# Side-chain swaps in a nanobody modelled against RsfS

The target was the ribosomal silencing factor RsfS from Clostridia, and the binder was a 122-residue nanobody (VHH). Structures were model-generated, and binding effects were predicted from them, not measured.

Target sequence: MESNQNLAEEIGRLIDSKKGDDIVILDLRGISSVADYFVIASGNSDRQVVAIADHVEDELAKHGIYSKYKDGMKTGRWVVIDYHDILVHIFHKEERDYYNLERLWNDAKKIVLTVDSKGSIHYN

Starting nanobody: QVQLQESGGGLVQAGGSLRLSCAASGNTSGILATGWYRQAPGKEREFVASINFVDITDYADSVKGRFTISRDNAKNTVYLQMNSLKPEDTAVYYCAVGFGGLSRSEYGYRYWGQGTQVTVSS

Predicted complex (target, then binder):
Amino acid sequence: MESNQNLAEEIGRLIDSKKGDDIVILDLRGISSVADYFVIASGNSDRQVVAIADHVEDELAKHGIYSKYKDGMKTGRWVVIDYHDILVHIFHKEERDYYNLERLWNDAKKIVLTVDSKGSIHYN
Amino acid sequence: QVQLQESGGGLVQAGGSLRLSCAASGNTSGILATGWYRQAPGKEREFVASINFVDITDYADSVKGRFTISRDNAKNTVYLQMNSLKPEDTAVYYCAVGFGGLSRSEYGYRYWGQGTQVTVSS
């Protein structure tokens, strides 16, 4: 049985491999009824947002992990990918600041992913 | 767990108004959107209106200009003000909460109410 935290972190790595920015994982277990984790990231253009979302889905599908639902691909402004207990949010950078999704849970445990030049993940 | 209770339905004459309420209880943290859907007998359930956590609203063409969705966060309640009602608006109205999304898809909503009947007489 895979840990949902491990899956959320792998999604963060996949986003980083496509140059996604400001990757944040929110641990919402015991806080939210909607999901256990949010993975939130930004792209610099609508085309990059769509490319990141496609990459995440394509790579997870190779390991037999399929999204339940996906929305926002036509515009590339805010893409949501539903992996049941994990919701992936990929924003165009402009929409990221407008929605400020993270502020809804100021008390949530945050795992801020910083990927160094060697691809290693660093946490806060 | 989230529980939703719709209220405010009933019988009204054409041209009249009703205000539906969707009260959420339980663990409401993480609700990003509330939507209203309706289903008339023998028809598929259809989108009516939605509001997200930053107050962006969306309306079906058939209700635009007549219905207004609003949110009171202090009461965990979303309202649907329905004006200029027509017999075609007769349906069971359901509220739903979830992450919503940019499409009007029901799959963006994880918790659903039991529904409230709205009947508009000619």

The site spanned target strands (including F38, Y69, D71, W78, V80, D82 and L87), helical residues (Y98, Y99, L101 and L104) and loops (I31 to V34, H84 and W105). The nanobody's CDR1 lay mainly along the loops, CDR2 against the helical residues and CDR3 across the strands.

Numbering is sequential along each chain and follows no antibody scheme. All swaps were in the nanobody. Each mutant was made from and compared with the current lead, initially the starting design.

## 1. L102Q

L102Q in CDR3 gave a predicted gain. The leucine had only hydrogen-bonded to target D71 through its backbone. Glutamine kept that bond and added one to target T75, suggesting that an amide suited this polar spot better than a hydrocarbon. Some neighboring contacts also changed, and the mutant became the current lead.

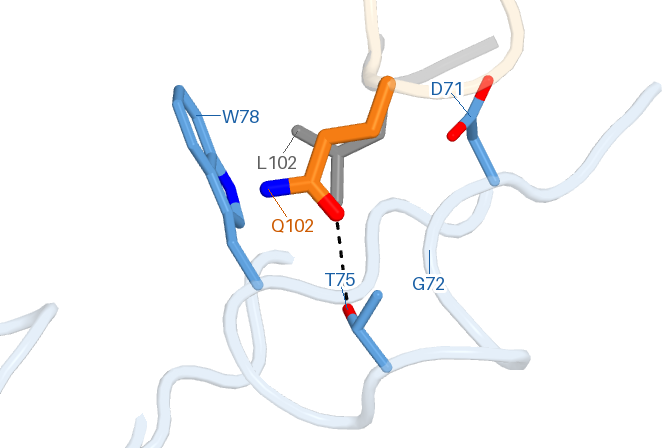
L102Q near target D71, T75 and W78, with the old side chain gray, the new one orange and target residues blue. In every panel, a dashed line is a polar contact in that particular model; the text goes by what most predictions agree on, which may be fewer bonds.

## 2. G101N

With G101N in CDR3, the modelled interaction got weaker. The glycine had only grazed target D71, whereas asparagine hydrogen-bonded to the backbone of target D71 and W78 and rested against W78 and V80. However, nanobody Q102 lost its bond to target D71, and nanobody F99 left target Y69. The added side chain may have made its contacts at its neighbors' expense.

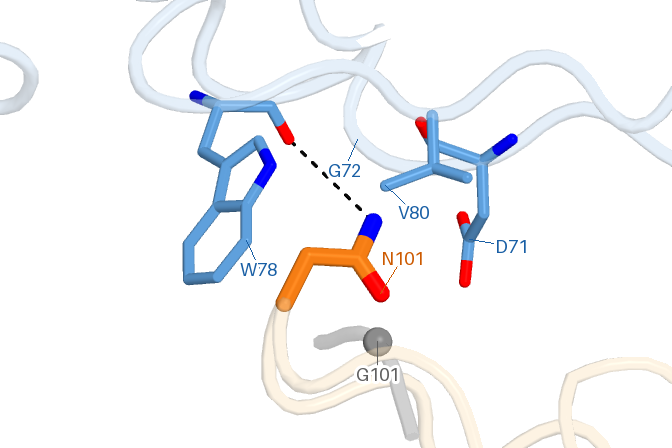
G101N with target D71, G72, W78 and V80.

## 3. S103A

S103A in CDR3 was strongly disfavored by the calculation. The serine had hydrogen-bonded to target Y69 and D71, with a backbone bond to D71 as well. Alanine lacks the hydroxyl, a plausible cost, but the mutant could not be placed reliably enough to read its contacts.

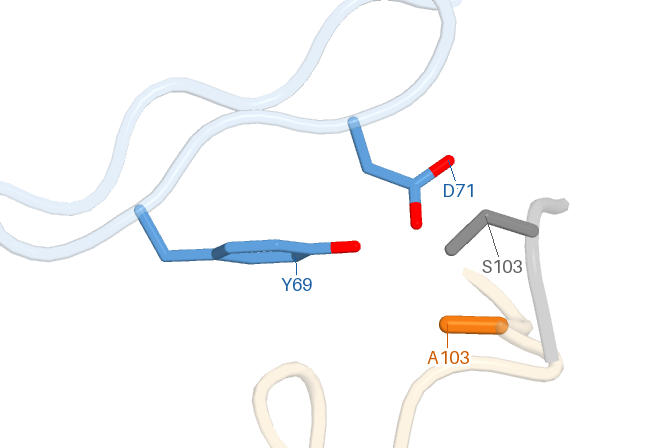
S103A overlaid on the lead's pose, with target Y69 and D71.

## 4. S103G

For S103G, the predicted effect was negative. Glycine retained the backbone bond to target D71 but lost the side-chain bonds to Y69 and D71. Both replacements thus pointed to a useful hydroxyl, although the contacts did not explain why alanine cost more. Serine was retained.

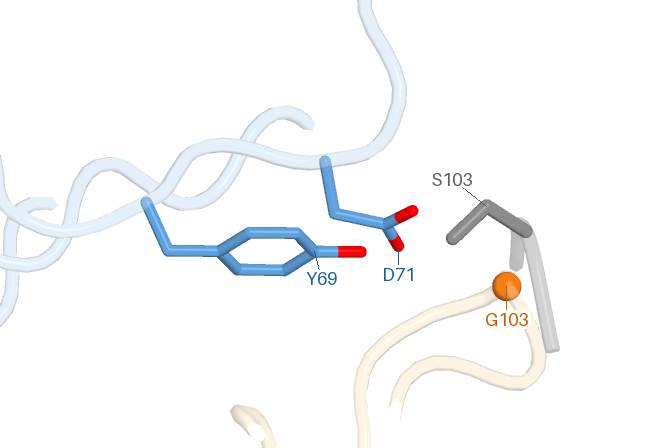
S103G with target Y69 and D71.

## 5. F53V+R110F

F53V+R110F produced a large predicted loss. In CDR2, F53 had nestled among target W78, Y99, L101 and L104. In CDR3, R110 had formed a salt bridge with target D82 and hydrogen bonds to the backbone of V34 and H84. The swaps shrank a hydrophobic contact and removed a charge together, and no dependable pose emerged, so this mutant could not separate their effects.

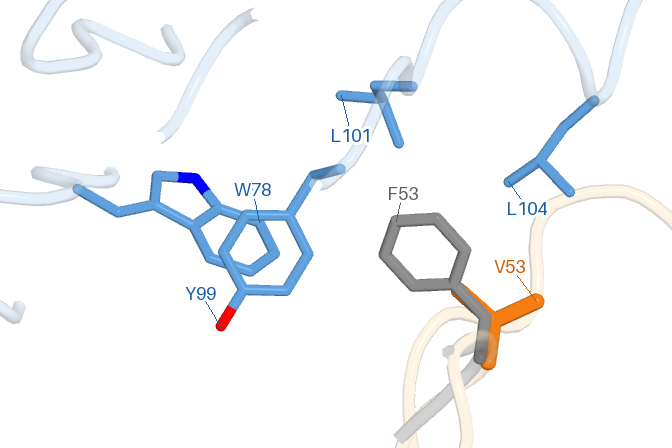
F53V overlaid on the lead's pose, with target W78, Y99, L101 and L104.

## 6. R110K

R110K made the modelled interaction much weaker, leaving the binding geometry uncertain. Lysine preserved the positive charge, so charge alone was evidently insufficient. Arginine's broad guanidinium group can donate hydrogen bonds in several directions, which probably let it engage target D82 and the V34 and H84 backbone simultaneously.

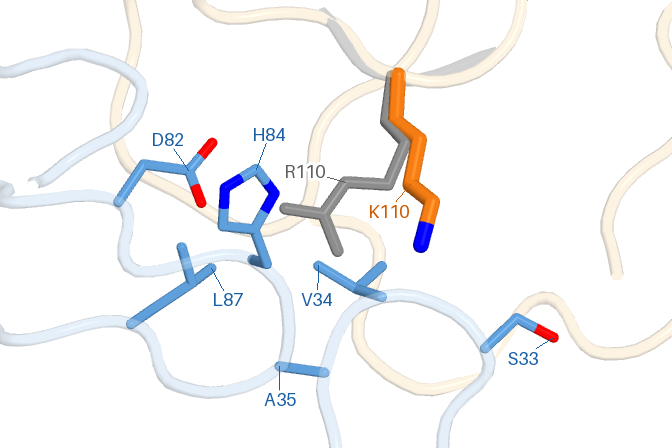
R110K overlaid on the lead's pose, with target residues including V34, D82 and H84.

## 7. F53N

F53N had a strongly negative predicted effect. Unlike the phenyl ring, the small polar amide found no lasting contact with the target, consistent with a poor match to the hydrophobic patch around target W78 and L104. The pose shifted, and nanobody N27 and S29 lost hydrogen bonds to target I31 and S32, respectively.

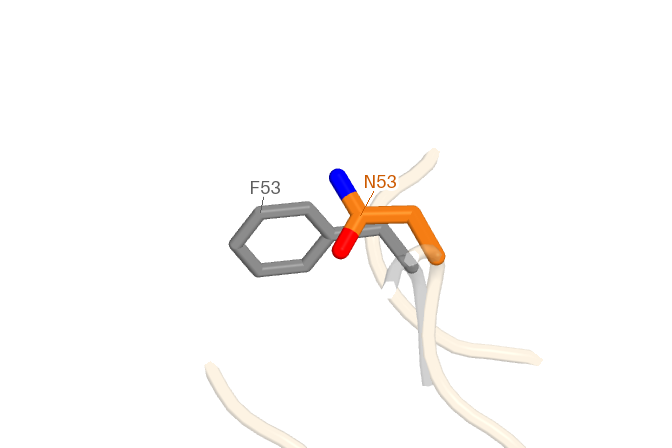
F53N with the earlier binder overlaid on the mutant's pose and no target residue near enough to draw.

## 8. F99D

F99D in CDR3 led to a large predicted loss, with no trustworthy pose. The phenylalanine had covered target Y69, V80 and L87. Aspartate would put a negative charge on this largely nonpolar surface, near the acidic target residues D71 and D82, so both desolvation and repulsion were plausible costs.

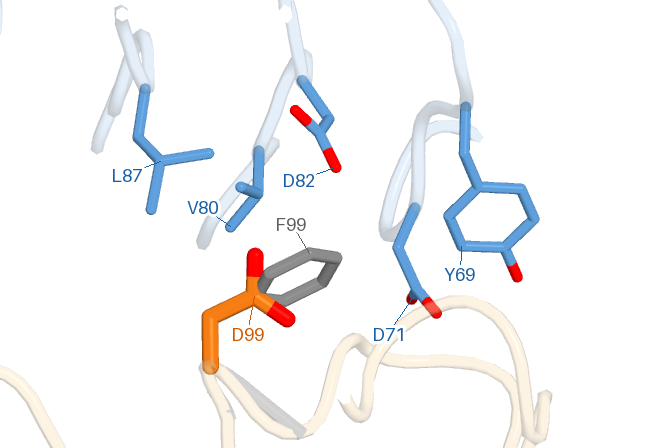
F99D overlaid on the lead's pose, with target Y69, D71, V80, D82 and L87.

## 9. Y107F

Y107F in CDR3 was favored by the calculation. Both rings lay against target Y69, and the tyrosine hydroxyl had made no hydrogen bond to the target. The ring appeared sufficient, though the unchanged contacts did not explain the gain. The swap joined L102Q in the current lead.

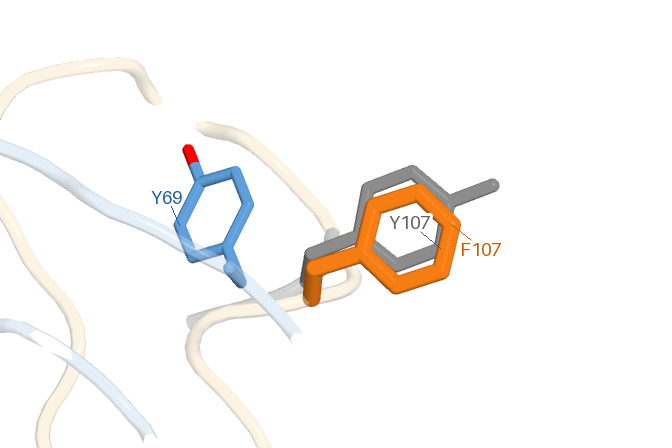
Y107F beside target Y69.

## 10. F99V

F99V left the modelled interaction essentially unchanged. Valine only brushed target Y69, V80 and L87, which the ring had covered. Nearby, nanobody G100 gained a backbone bond to target Y69 while S103 lost its bond to that residue. Such adjustments may have offset the smaller size, and valine, unlike aspartate, kept the position nonpolar. The lead stayed as it was.

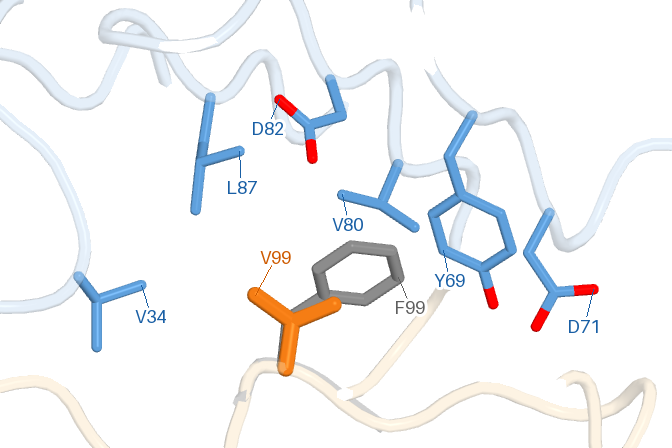
F99V with target residues including Y69, V80 and L87.

## 11. R110P

The predicted effect of R110P was strongly negative. Proline made no persistent contact with the target, giving up the salt bridge to target D82 and the bonds to the V34 and H84 backbone. It has no hydrogen-bond donor and may also have constrained the loop.

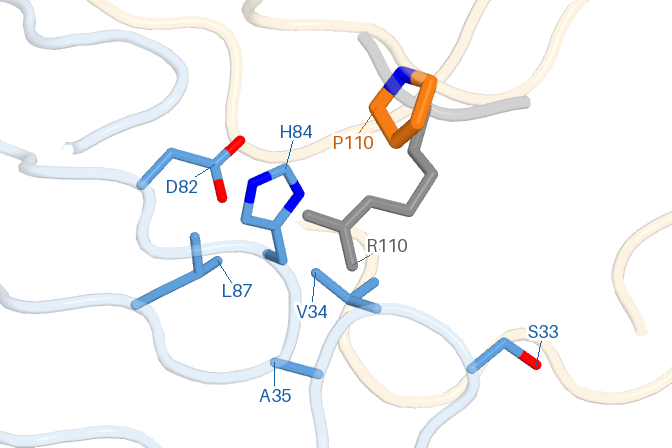
R110P with target residues including V34, D82 and H84.

## 12. F53V

F53V alone made the modelled interaction much weaker. Valine reached target L104 but lost the ring's contacts with W78, Y99 and L101, presumably leaving the patch underfilled in this background. Nanobody N52 gained a hydrogen bond to target Y99, but S29 lost one to target W105 and Q102 lost one to target D71.

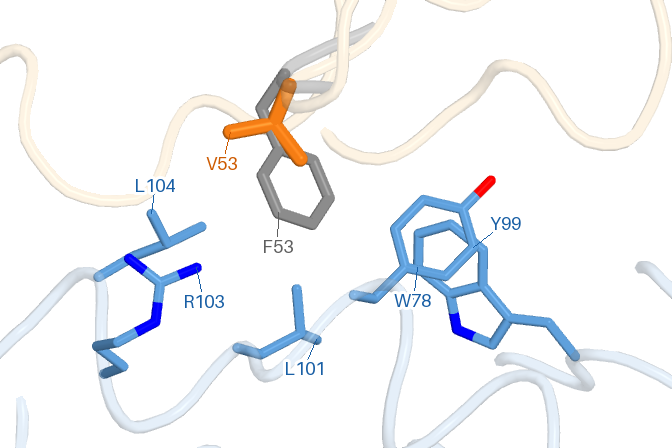
F53V with target W78, Y99, L101, R103 and L104.

## 13. G30F+L32F+F53L+Y111F

G30F+L32F+F53L+Y111F was heavily disfavored by the calculation. In CDR1, F30 spread across target L28, S32, F38, L104 and W105, where glycine had made little contact. Nanobody F32 kept the leucine's contact with target F38 and exchanged L101 for W78, H89 and L104.

However, nanobody L53 touched only target Y99, and F111 in CDR3 lost the tyrosine's hydrogen bond to the target S33 backbone. Nanobody N27 and S29 also lost hydrogen bonds. The extra CDR1 bulk may have disturbed these polar contacts, but no swap could be singled out.

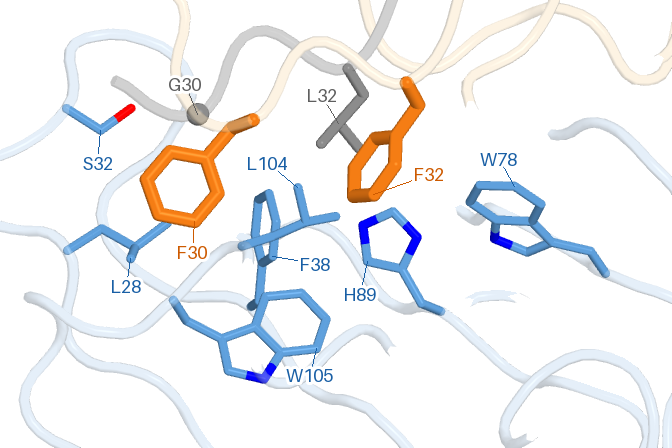
G30F and L32F with target residues including S32, F38, W78 and W105.

## 14. S29V+F53V+V54R+F99V

S29V+F53V+V54R+F99V yielded a predicted gain. In CDR1, V29 traded the serine's hydrogen bond to target W105 for nonpolar contact with it, while keeping its contact with I31 and backbone bond to S32. In CDR2, R54 lay along target Y98 and Y99, as valine had, and added a hydrogen bond to the Y98 backbone. Nanobody V53 and V99 retained only target L104 and L87, respectively, and Q102 lost its bond to target T75.

Alone, F53V had been a large predicted loss and F99V neutral. The gain therefore probably involved S29V, V54R or interplay among the swaps. All four were carried forward.

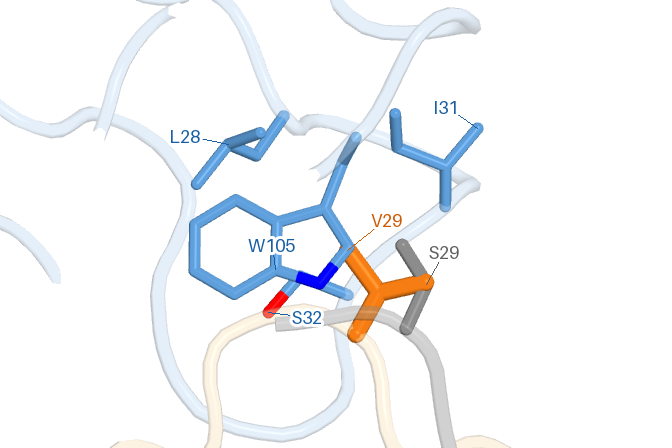
S29V with target L28, I31, S32 and W105.

## 15. V99A

V99A was disfavored by the calculation. The valine had touched target L87, whereas alanine met target Y99 in a different binding pose. A methyl group may have been too small to hold CDR3 on the strand surface, where phenylalanine and valine had both served.

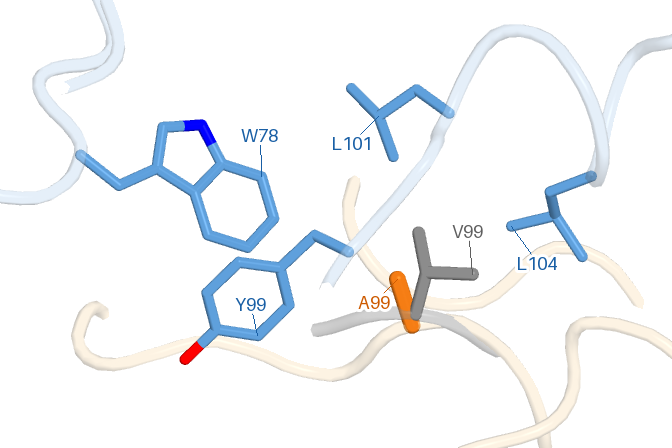
V99A with the earlier binder overlaid on the mutant's pose, near target W78, Y99, L101 and L104.

## 16. L32I+V53I+Q102N+R110F

With L32I+V53I+Q102N+R110F, the predicted loss was large and no reliable complex was obtained. In the lead, nanobody L32 had contacted target W78 and W105, V53 had touched target L104, and Q102 had engaged target D71 and W78. Those swaps were chemically conservative, whereas R110F removed the salt bridge to target D82. Earlier results made it the likeliest cause, although it was not isolated here.

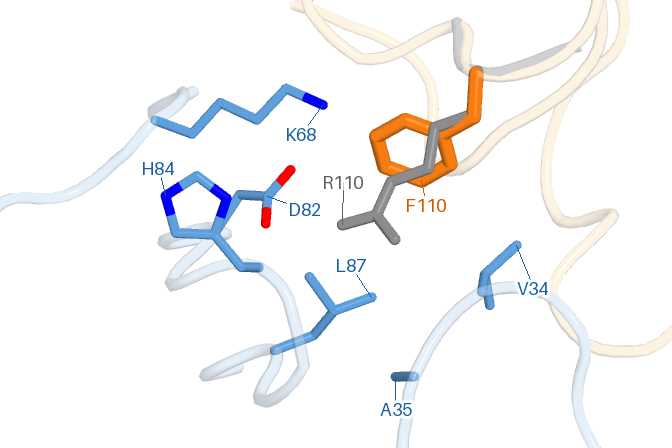
R110F overlaid on the lead's pose, with target residues including V34, K68, D82 and H84.

## 17. G30V

After G30V in CDR1, the modelled interaction was much weaker. Valine pressed against target S32, V34, F38 and W105, which glycine had only skimmed. Meanwhile, nanobody V29 lost its backbone bond and side contact with target S32, and Y111 no longer rested on target S33. As may have happened with G30F, a side chain here seemed to keep the loop from seating closely.

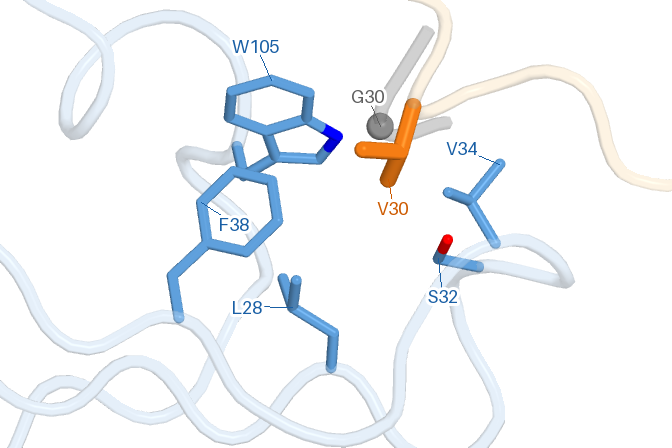
G30V with target L28, S32, V34, F38 and W105.

## 18. A33I+I56V

For A33I+I56V, the predicted effect was positive. Nanobody position 33 in CDR1 had no regular target contact before or after, and position 56 in CDR2 stayed at the fringe of target Y98 and Y99. Elsewhere, nanobody R54 and G101 gained backbone bonds to target Y98 and D71, respectively, while S103 lost a bond to D71. The benefit may have come indirectly from loop positioning and could not be assigned to either swap. Both were kept.

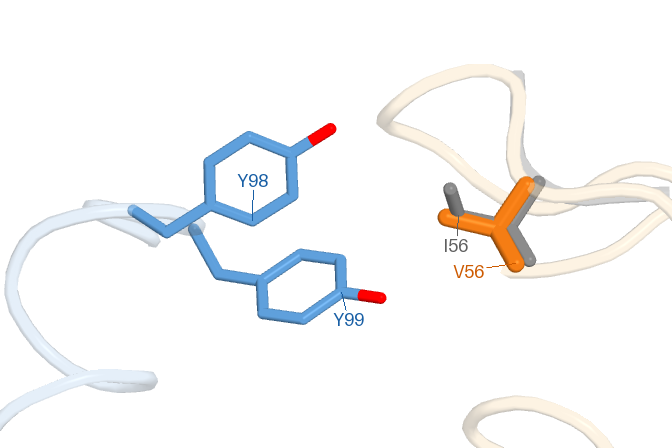
I56V beside target Y98 and Y99.

## Final design and interface preferences

The best design carried S29V+A33I+F53V+V54R+I56V+F99V+L102Q+Y107F. Its interface was modelled with confidence, and its predicted interaction was far stronger than that of the start.

Final nanobody: QVQLQESGGGLVQAGGSLRLSCAASGNTVGILITGWYRQAPGKEREFVASINVRDVTDYADSVKGRFTISRDNAKNTVYLQMNSLKPEDTAVYYCAVGVGGQSRSEFGYRYWGQGTQVTVSS

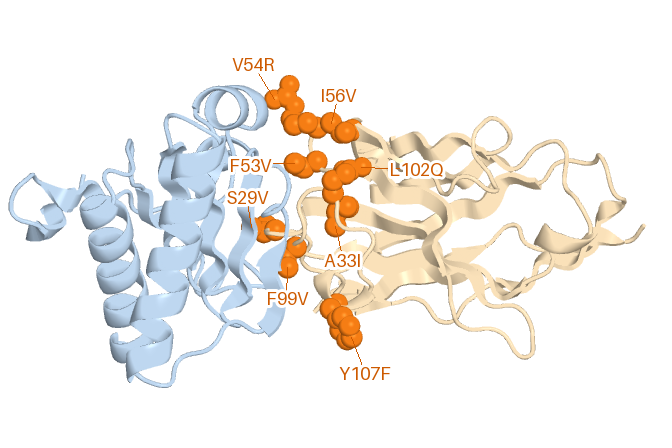
The final complex, with the target pale blue, the nanobody pale orange and side chains differing from the start as orange spheres.

In CDR3, the predictions favored arginine at nanobody position 110, bridging target D82 and the V34 and H84 backbone; even lysine did not substitute. They also favored serine at 103 and phenylalanine at 107 against target Y69, glutamine at 102 near target D71, and a nonpolar side chain larger than alanine at 99, over target L87.

In CDR2, the calculation preferred hydrophobic contact from position 53 to target Y99 and L104. Phenylalanine suited the early leads, and valine was favored only in a combination that included V29 against target W105 and R54 along target Y98. Nanobody N27 and Y111 hydrogen-bonded to the target's I31 to S33 loop in both the starting and final models.

The predictions argued against replacing nanobody R110 or S103, placing a polar residue at 53 or an acid at 99, and adding bulk at G30 or G101. At both glycines, larger side chains made new contacts, yet neighboring hydrogen bonds were lost and the modelled interaction weakened.